# Fitting an antibody to the strands of a DUF4783 protein

Let us begin with a phenylalanine. It sits on a strand of our target, a DUF4783 domain-containing protein from Puia dinghuensis, where both chains of our starting antibody Fv reach it.

Here is the target: MVVLTVSFVLVSLRPPLYTVDEITNAIRVGNATELSRYLDSRVDISLPEKTDTYSKIQAEMIIRDFFATNGVQNFLIKHRSSNGGGTEFCVGVLQTRNGDYRTTLFVKQKGDRQLLQELRFQTQ

And here is the starting design: VH: QVQLQQPGAELVKPGASVKMSCKASGYTFTDYAMTWVKQRPGQGLEWIGDIAPKRDFPNYNEKFKSKATLTVDTSSSTAYMQLRSLTSEDSAVYYCARSPDVFYPPGYYNGYWGQGTSVTVSS VL: DIVLTQSPVSLAVSLGQRATISCRASESLYFLGVDYLYWYQQKPGQAPKLLIYRASILASGIPARFSGSGSRTDFTLTIHPVEADDVATYYCQQLHDLTQTFGGGTKLEIK

Predicted structure:
């Protein structure tokens, strides 16, 4: 009885997870399926060759192909900002076997969730 | 054709606040961010922060987070900066400049500037 | 924060001669094939005016006698030939990670 109480207190020391953390973790490991859980129904995707607004399903397919083609190795956060109302952006570097991409992402509060509105991968 | 209109001068007392405007014309206001820059007399340029109307939240230089508040009014195509708890060190010219939104590669950064607002803090 | 050190603090150059202004960054400004270093001209009572972006690209409407060079941490603004209209203070600026840092400025005078 008492031992279980002590274990509960120790577990509660980890920091809270945010939607941006979940998104950046999915990008870091190249997991388009996990990333898709946070896509809005329409999302702006920019790749070096193409920029458009896509459905959630289309965006997942495009991102999966991009991650697979480039061979994702890591993602490094360089800057992040929040307004405290559920709007956040993040800039980082996606490291791949084909080189590095400047990556920008933007989430907004939509109802009771934060959802990705824009995601960009740029060579410069 | 791009123009950023700022008031010319503000005379204010220590401890007060001042809110200055930067009215934009000649472009789609929501397609760009607005950058704010401080220049004290005889001194160099210092970045305060920027705000993108599309995202409605600012990105601050940490030094200015407790001093400045950046806002926008999309209906009037106007950016605002409020400075609070004014001291003599806040006496400066304050510029607005149009900058790319954070989602675009930095290119022609700060290519269009307002004329500056001269703030004088004196008792 | 990235510190930009300009040199000299001031210089005087004869009309028609070459002015050379240096900007040194405390960290590399190079990212994905681009150096994020910018040059501005400011005359008394006026806003800064963009001269050079991405280290070496001449801004629209700027005379070809202005040029920028350098990479990573060491950058140079060159004015050749110097004209009377070039009397101003010149600033470098970095934009490497969404923060902006300006150099301390270099005042150009005609001797």
């Amino acid at each position: 009885m008492v031992v279980l109480t002590v274990s509960f207190v120790l577990v509660s020391l980890r920091p809270p997870l945010y939607t941006v953390d979940e998104i950046t973790n999915a990008i870091r490991v190249g997991n388009a399926t996990e990333l898709s859980r946070y896509l809005d129904s329409r999302v702006d995707i920019s790749l070096p060759e193409k920029t458009d607004t896509y459905s959630k399903i289309q965006a997942e397919m495009i991102i999966r192909d991009f991650f697979a083609t480039n061979g994702v190795q890591n993602f490094l956060i360089k800057h992040r900002s929040s307004n405290g109302g559920g709007t956040e952006f993040c800039v980082g570097v996606l490291q791949t076997r084909n080189g590095d991409y400047r990556t920008t992402l933007f989430v907004k509060q939509k109802g009771d969730r934060q959802l990705l509105q824009e995601l960009r991968f740029q060579t410069q | 054709q791009v123009q950023l209109q700022q008031p010319g001068a503000e005379l204010v007392k220590p401890g007060a606040s001042v809110k200055m405007s930067c009215k934009a014309s000649g472009y789609t206001f929501t397609d760009y961010a607005m950058t704010w820059v401080k220049q004290r007399p005889g001194q160099g340029l210092e970045w305060i922060g920027d705000i993108a109307p599309k995202r409605d939240f600012p990105n601050y230089n940490e030094k200015f987070k407790s001093k400045a508040t950046l806002t926008v009014d999309t209906s009037s195509s106007t950016a605002y900066m409020q400075l609070r708890s004014l001291t003599s060190e806040d006496s400066a010219v304050y510029y607005c400049a149009r900058s790319p939104d954070v989602f675009y590669p930095p290119g022609y950064y700060n290519g269009y500037w307002g004329q500056g607002t001269s703030v004088t803090v004196s008792s | 924060d990235i510190v930009l050190t300009q040199s000299p603090v001031s210089l005087a150059v004869s009309l028609g001669q070459r002015a050379t202004i240096s900007c040194r960054a405390s960290e590399s400004l190079y990212f994905l094939g681009v150096d994020y270093l910018y040059w501005y001209q400011q005359k008394p009572g006026q806003a800064p005016k963009l001269l050079i972006y991405r280290a070496s690209i001449l801004a629209s409407g700027i005379p070809a006698r202005f040029s920028g060079s350098g990479s990573r941490t060491d950058f140079t603004l060159t004015i050749h030939p110097v004209e009377a209209d070039d009397v101003a203070t010149y600033y470098c600026q970095q934009l490497h990670d969404l923060t902006q840092t300006f150099g301390g400025g270099t005042k150009l005078e005609i001797k």

That residue is Phe89. It shares a hydrophobic patch with Val91, Val93 and Phe106, bordered by charged residues such as Arg102 and Glu118. Numbering is sequential along each chain; antibody residues carry VH or VL, and unlabelled residues are the target's. Every structure and binding outcome here is computed, not measured. We compare each variant with its parent, the best design so far.

## VH R55P+Y104F and VL L32A+D97A

VH Arg55 lies against Phe106 and pairs with Glu118, while VL Leu32 meets Asp100 and Arg102. VH Tyr104 and VL Asp97 only graze the target. Given these mutations, we expect binding to fall short of the parent's. No reliable pose emerges, so we can only suspect that the shorter side chains forfeit useful contacts.

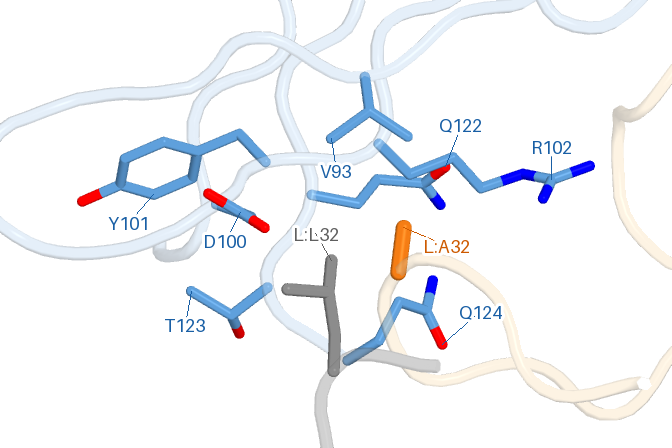
VL L32A near Asp100 and Arg102, with the old side chain gray, the new one orange and target residues blue. Each close-up shows one of several predicted models, with close polar atoms joined by dashes; a bond that most other predictions lack is treated as absent in the text.

## VH D31S

VH Asp31, in CDR-H1, has no lasting contact with the target. Predicted affinity improves over the parent, and we keep the mutation. Serine makes no lasting contact either, so the contacts leave this gain unexplained.

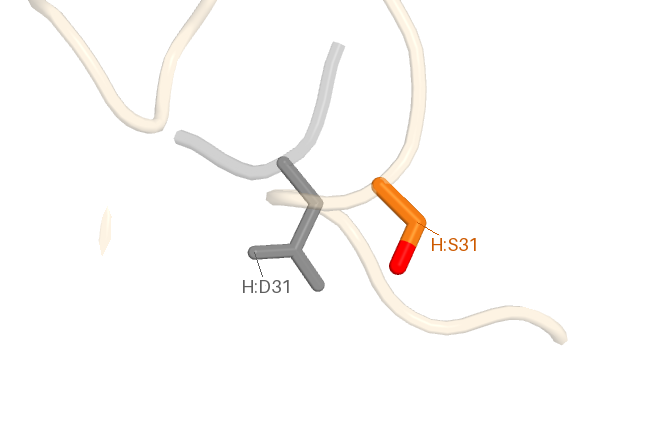
VH D31S, with no target residue near enough to draw.

## VH R55Y+P105G

VH Arg55 contacts Phe106 and Glu118 from CDR-H2, while VH Pro105 brushes Arg120 and Gln122 from CDR-H3. This variant's modelled engagement intensifies, and both mutations carry forward.

Tyrosine stays against Phe106 and hydrogen-bonds to Glu118, and VH Asp101 gains a salt bridge to Arg120. A ring with a polar tip may suit this mixed surface, or glycine may let CDR-H3 settle differently.

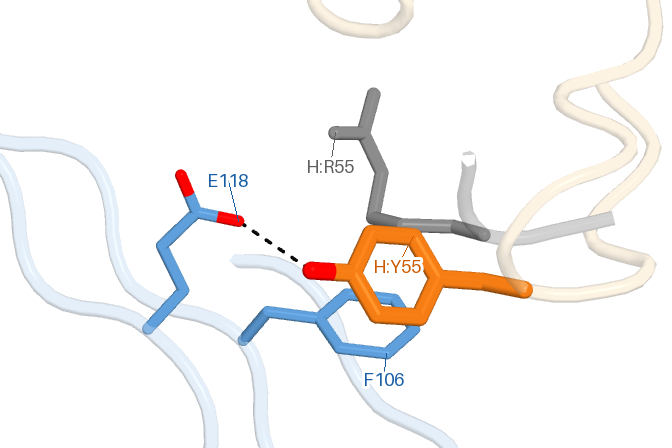
VH R55Y beside Phe106 and Glu118.

## VL L98G

VL Leu98, in CDR-L3, rests on His79 and Phe89. Given glycine, the variant is expected to bind far more weakly than the parent. Its pose is uncertain, but removing the side chain presumably uncovers part of the hydrophobic patch.

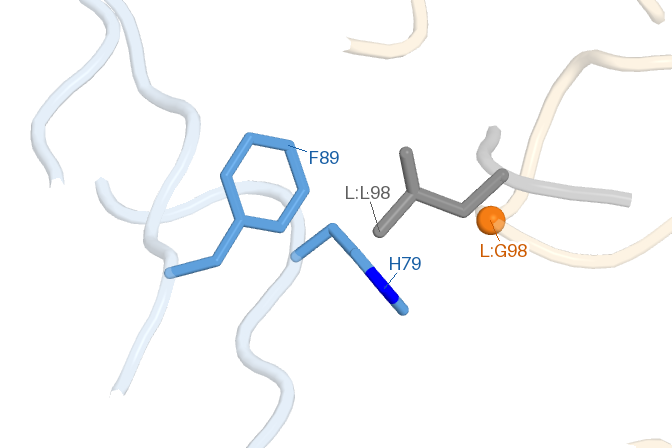
VL L98G beside His79 and Phe89.

## VH A52I+G107E

Neither VH Ala52 nor VH Gly107 touches the target consistently. Computed affinity rises, making this our new parent.

Isoleucine reaches Phe106, while glutamate finds no steady partner. Hydrogen bonds also appear from VH Asn59 to Ser81 and from VL His96 to His79. Extra hydrophobic burial is a plausible cause, though we cannot separate the two mutations.

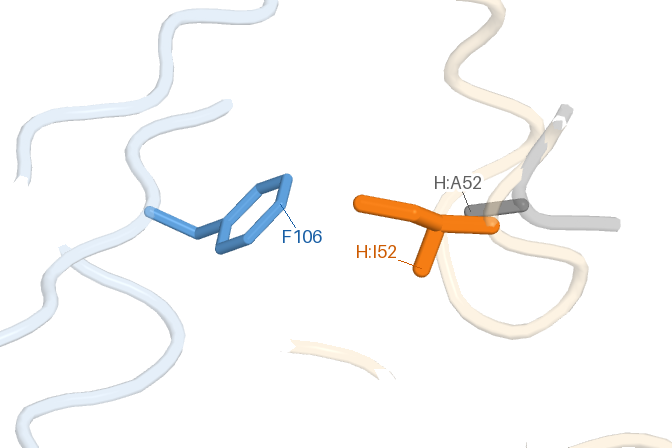
VH A52I beside Phe106.

## VH Y55R

VH Tyr55 covers Phe106 and hydrogen-bonds to Glu118. With arginine restored, engagement likely fades in the model.

Yet arginine retains Phe106 and forms salt bridges with both Asp44 and Glu118. Perhaps those ion pairs repay too little of the cost of shedding water and ordering a flexible side chain. We stay with tyrosine.

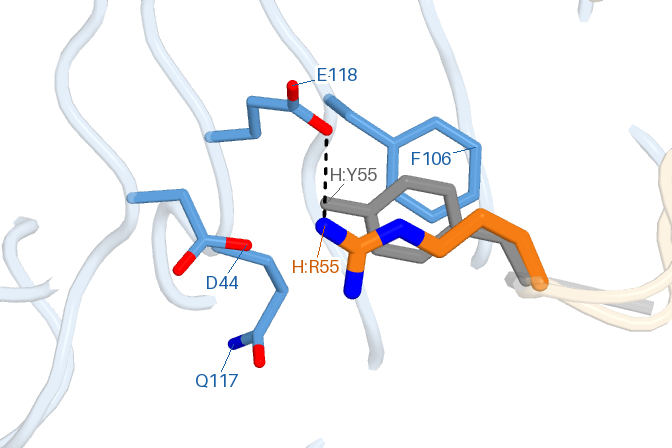
VH Y55R among Asp44, Phe106, Gln117 and Glu118.

## VH I52S and VL F31Y+L32R+L98F

VH Ile52 touches Phe106, VL Phe31 and VL Leu32 share Val93, and VL Leu98 meets His79 and Phe89. Given all four replacements, expected binding falls far below the parent's.

We have no dependable pose. Serine may sacrifice packing, the larger rings may crowd, and arginine may repel nearby Arg102.

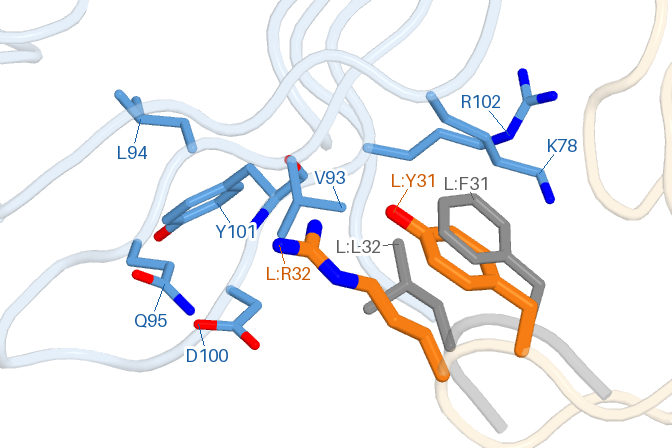
VL F31Y+L32R near Lys78, Val93 and Arg102, with the variant laid onto the parent's pose.

## VL F31L+R54Q

VL Phe31, in CDR-L1, leans on Lys78 and Val93; VL Arg54 has no regular partner. Predicted affinity is diminished versus the parent.

Leucine merely skims Val93 and Arg102, glutamine stays unengaged, and neighbouring VL Leu32 loses Val93. The broad ring may help seat this whole loop.

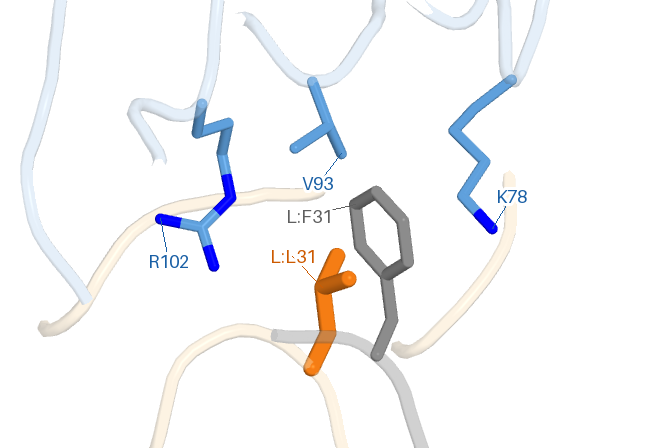
VL F31L near Lys78, Val93 and Arg102.

## VH F57L and VL Y36W

VH Phe57 spreads across Ser81 to Asn83, Thr87 to Phe89, and Phe106, whereas VL Tyr36 just reaches Arg102. The variant's engagement is predicted to weaken.

Leucine gives up packing against Ser81 and Asn83, although new backbone hydrogen bonds reach both, and tryptophan remains peripheral. Those bonds may be poor compensation for the ring's coverage.

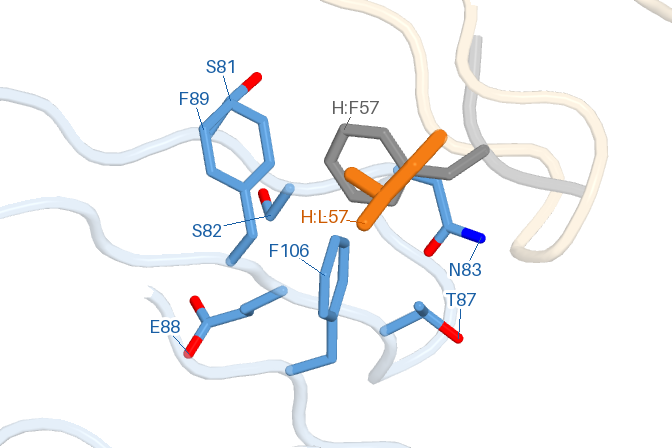
VH F57L among Ser81, Asn83, Phe89 and Phe106.

## VH F57Y+Y104D+G105F and VL F31V

VH Phe57 and VH Tyr104 both contact Phe89, VL Phe31 meets Lys78 and Val93, and VH Gly105 has no steady partner. With these mutations, the variant is expected to trail the parent badly in binding.

No trustworthy pose results. One possible penalty is placing a charged aspartate beside the hydrophobic patch, but any of the four could contribute.

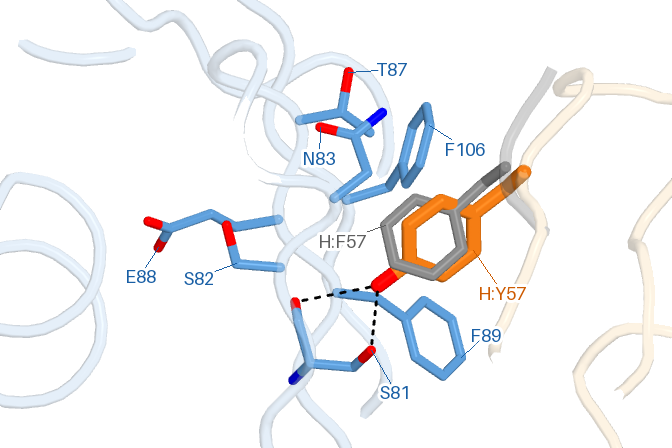
VH F57Y among Ser81, Thr87, Phe89 and Phe106.

## VH Y104F+Y108D

VH Tyr104 touches Phe89 and makes a backbone hydrogen bond to Arg102; VH Tyr108 makes no sustained contact. Modelled affinity improves, and we adopt both mutations.

Phenylalanine keeps that bond and settles against Lys78, Val91, Gly92, Val93 and Arg102, while neighbouring VH Phe103 loses packing. Dropping the hydroxyl may ease burial among valines, although the aspartate could also help without touching the target.

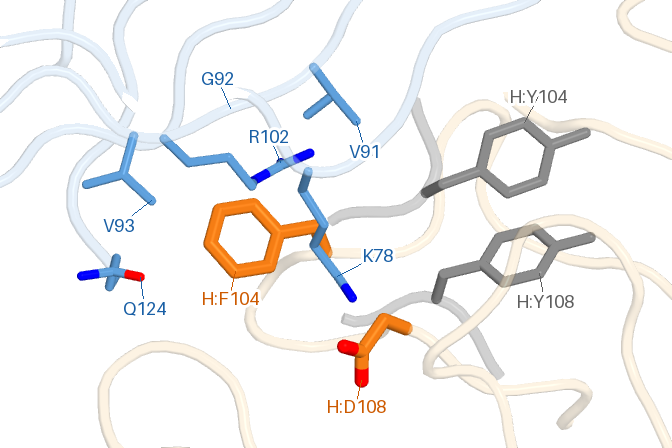
VH Y104F+Y108D near Lys78, Val91, Val93 and Arg102, with the old binder laid onto the new pose.

## VH V102P and VL H96Y

VH Val102 sits on Phe89, Val91 and Thr104, and VL His96 makes backbone hydrogen bonds to Lys78 and His79. Predicted engagement fades relative to the parent.

Tyrosine preserves those bonds and leans on Lys78. Proline trades valine's packing for a backbone bond to Arg102, and VH Asp101 loses its salt bridge. Here the losses seem to outweigh the gains.

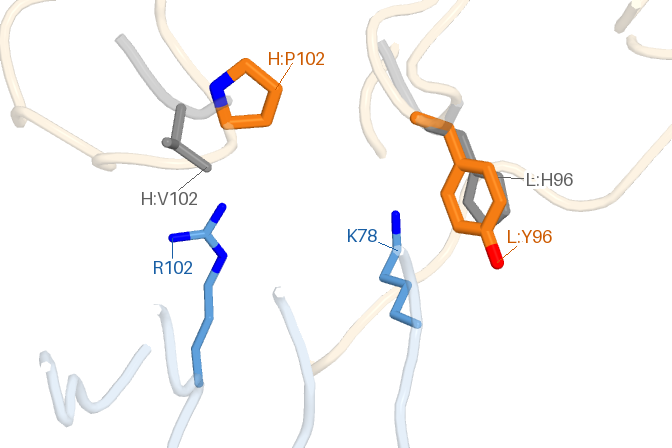
VH V102P and VL H96Y near Lys78 and Arg102, with the old binder laid onto the new pose.

## VH D101P and VL D35N

VH Asp101 pairs with Arg120, while VL Asp35 lacks a stable contact. Given these mutations, the variant is expected to bind less well than the parent.

Neither replacement holds the target, and VH Phe104 leaves Lys78 and Val93. Besides removing a charge, proline may bend CDR-H3 unfavorably.

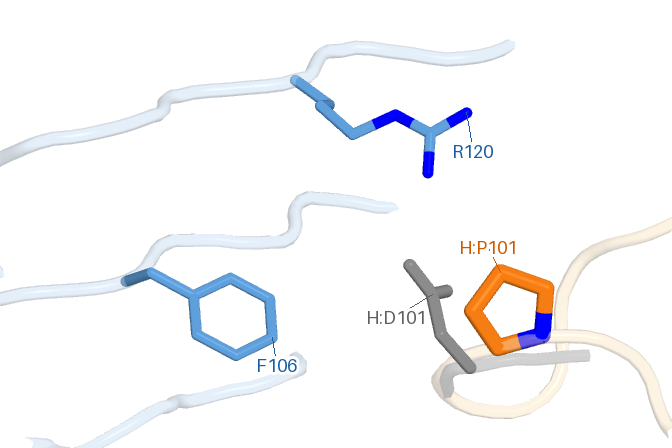
VH D101P near Phe106 and Arg120.

## VH Y55T+G105T

VH Tyr55 now contacts Phe106, Gln117 and Glu118, while VH Gly105 grazes Arg102. Predicted affinity drops far below the parent's.

VH Thr55 retains only Phe106, VH Thr105 brushes Arg120 and Gln122, and the antibody shifts. Threonine may be too short at the first position, too restrictive at the second, or both.

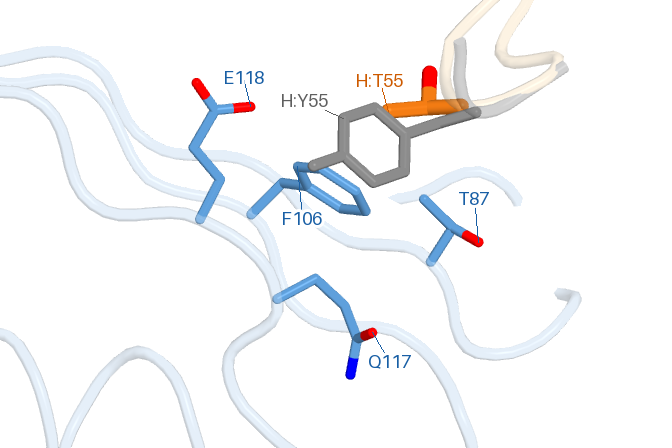
VH Y55T near Thr87, Phe106, Gln117 and Glu118.

## VH F103M and VL L32F

In this parent, VH Phe103 only skims Lys78, and VL Leu32 rests on Leu76 and Val93. Modelled engagement remains about steady, so the parent stays.

Methionine makes little contact. The new ring spans Val93, Asp100 to Arg102, and Gln124, but VH Phe104 loses Val91 and Val93, possibly cancelling the benefit.

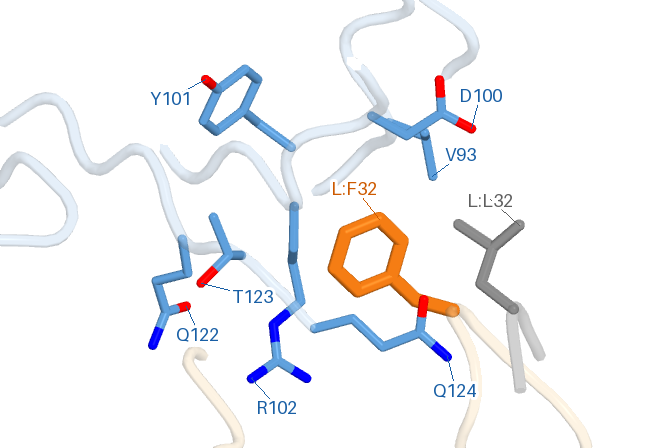
VL L32F near Val93, Tyr101, Arg102 and Gln124, with the old binder laid onto the new pose.

## VH V102P and VL Y30S+D35N+Y36E

VH Val102 covers Phe89, Val91 and Thr104, and VL Tyr36 now leans on Lys78. VL Tyr30 and VL Asp35 have no firm contacts. Given this combination, the variant is expected to surpass the parent in binding, and we keep all four.

Proline meets Arg102 and makes a backbone bond to Gln122, while VH Phe103 gains Lys78, Val91 and Gly92. Of the VL replacements, only glutamate even brushes the target, at Lys78. Repacking of CDR-H3 may outweigh the lost Arg120 salt bridge. But VH V102P and VL D35N each appear in an earlier losing variant, so context probably matters.

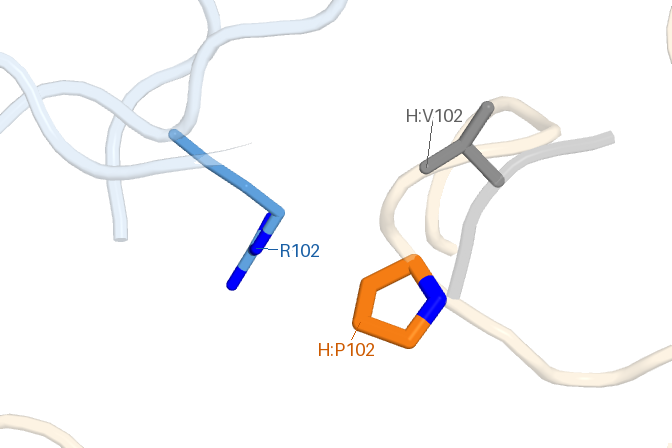
VH V102P beside Arg102, with the old binder laid onto the new pose.

## VH S99T and VL H96Y

VH Ser99 has no persistent contact, and VL His96 makes a backbone bond to His79. Computed affinity is greatly diminished versus the parent.

Threonine stays unengaged and tyrosine adds Lys78 contacts, but the pose moves, and VH Ile52 loses Phe89 and Phe106. Both variants containing VL H96Y lose ground, hinting that its bulk disturbs the fit, though neither isolates it.

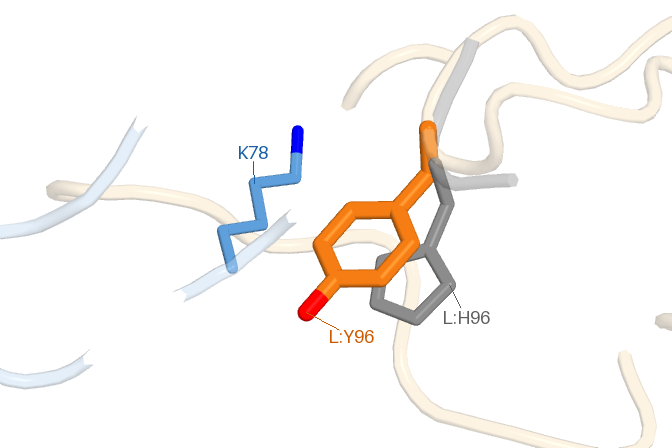
VL H96Y beside Lys78.

## What this target wants

Our best design comes from the VH V102P and VL Y30S+D35N+Y36E step. Altogether it carries VH D31S+A52I+R55Y+V102P+Y104F+P105G+G107E+Y108D and those three VL mutations. Its interface is confidently modelled, and its predicted binding is far better than at the start.

Here is its sequence: VH: QVQLQQPGAELVKPGASVKMSCKASGYTFTSYAMTWVKQRPGQGLEWIGDIIPKYDFPNYNEKFKSKATLTVDTSSSTAYMQLRSLTSEDSAVYYCARSPDPFFGPEDYNGYWGQGTSVTVSS VL: DIVLTQSPVSLAVSLGQRATISCRASESLSFLGVNELYWYQQKPGQAPKLLIYRASILASGIPARFSGSGSRTDFTLTIHPVEADDVATYYCQQLHDLTQTFGGGTKLEIK

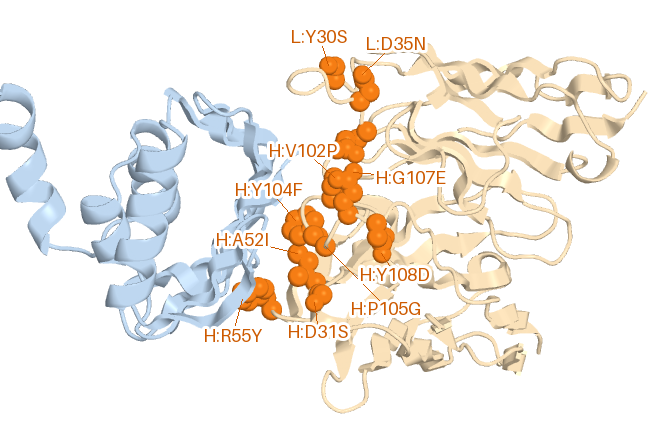
The final complex, with the target pale blue, the binder pale orange and side chains that differ from the start as orange spheres.

So what do the predictions favor? First, hydrophobic cover for the strands. VH Ile52, VH Phe57, VH Phe104 and VL Leu98 converge on Phe89, with VH Ile52 and VH Phe104 also covering Phe106. VH Phe103 takes Val91, while the ring of VL Phe31 joins VL Leu32 over Leu76 and Val93.

Second, they favor polar partners around that patch. At VH position 55, tyrosine does better than arginine beside Phe106 and Glu118. In the final model, VH Lys54 pairs with Asp44 and Glu118, VH Glu107 pairs with Arg102, and backbone bonds from the two CDR3 loops reach His79, Thr104, Arg120 and Gln122.

Finally, the predictions argue against stripping VL Leu98 of its side chain. Less directly, through combined mutations, they discourage shrinking VH Tyr55, VH Phe57 or VL Phe31, or putting tyrosine at VL position 96. On this surface, a new contact seems worth little if it unseats the packing over the hydrophobic patch.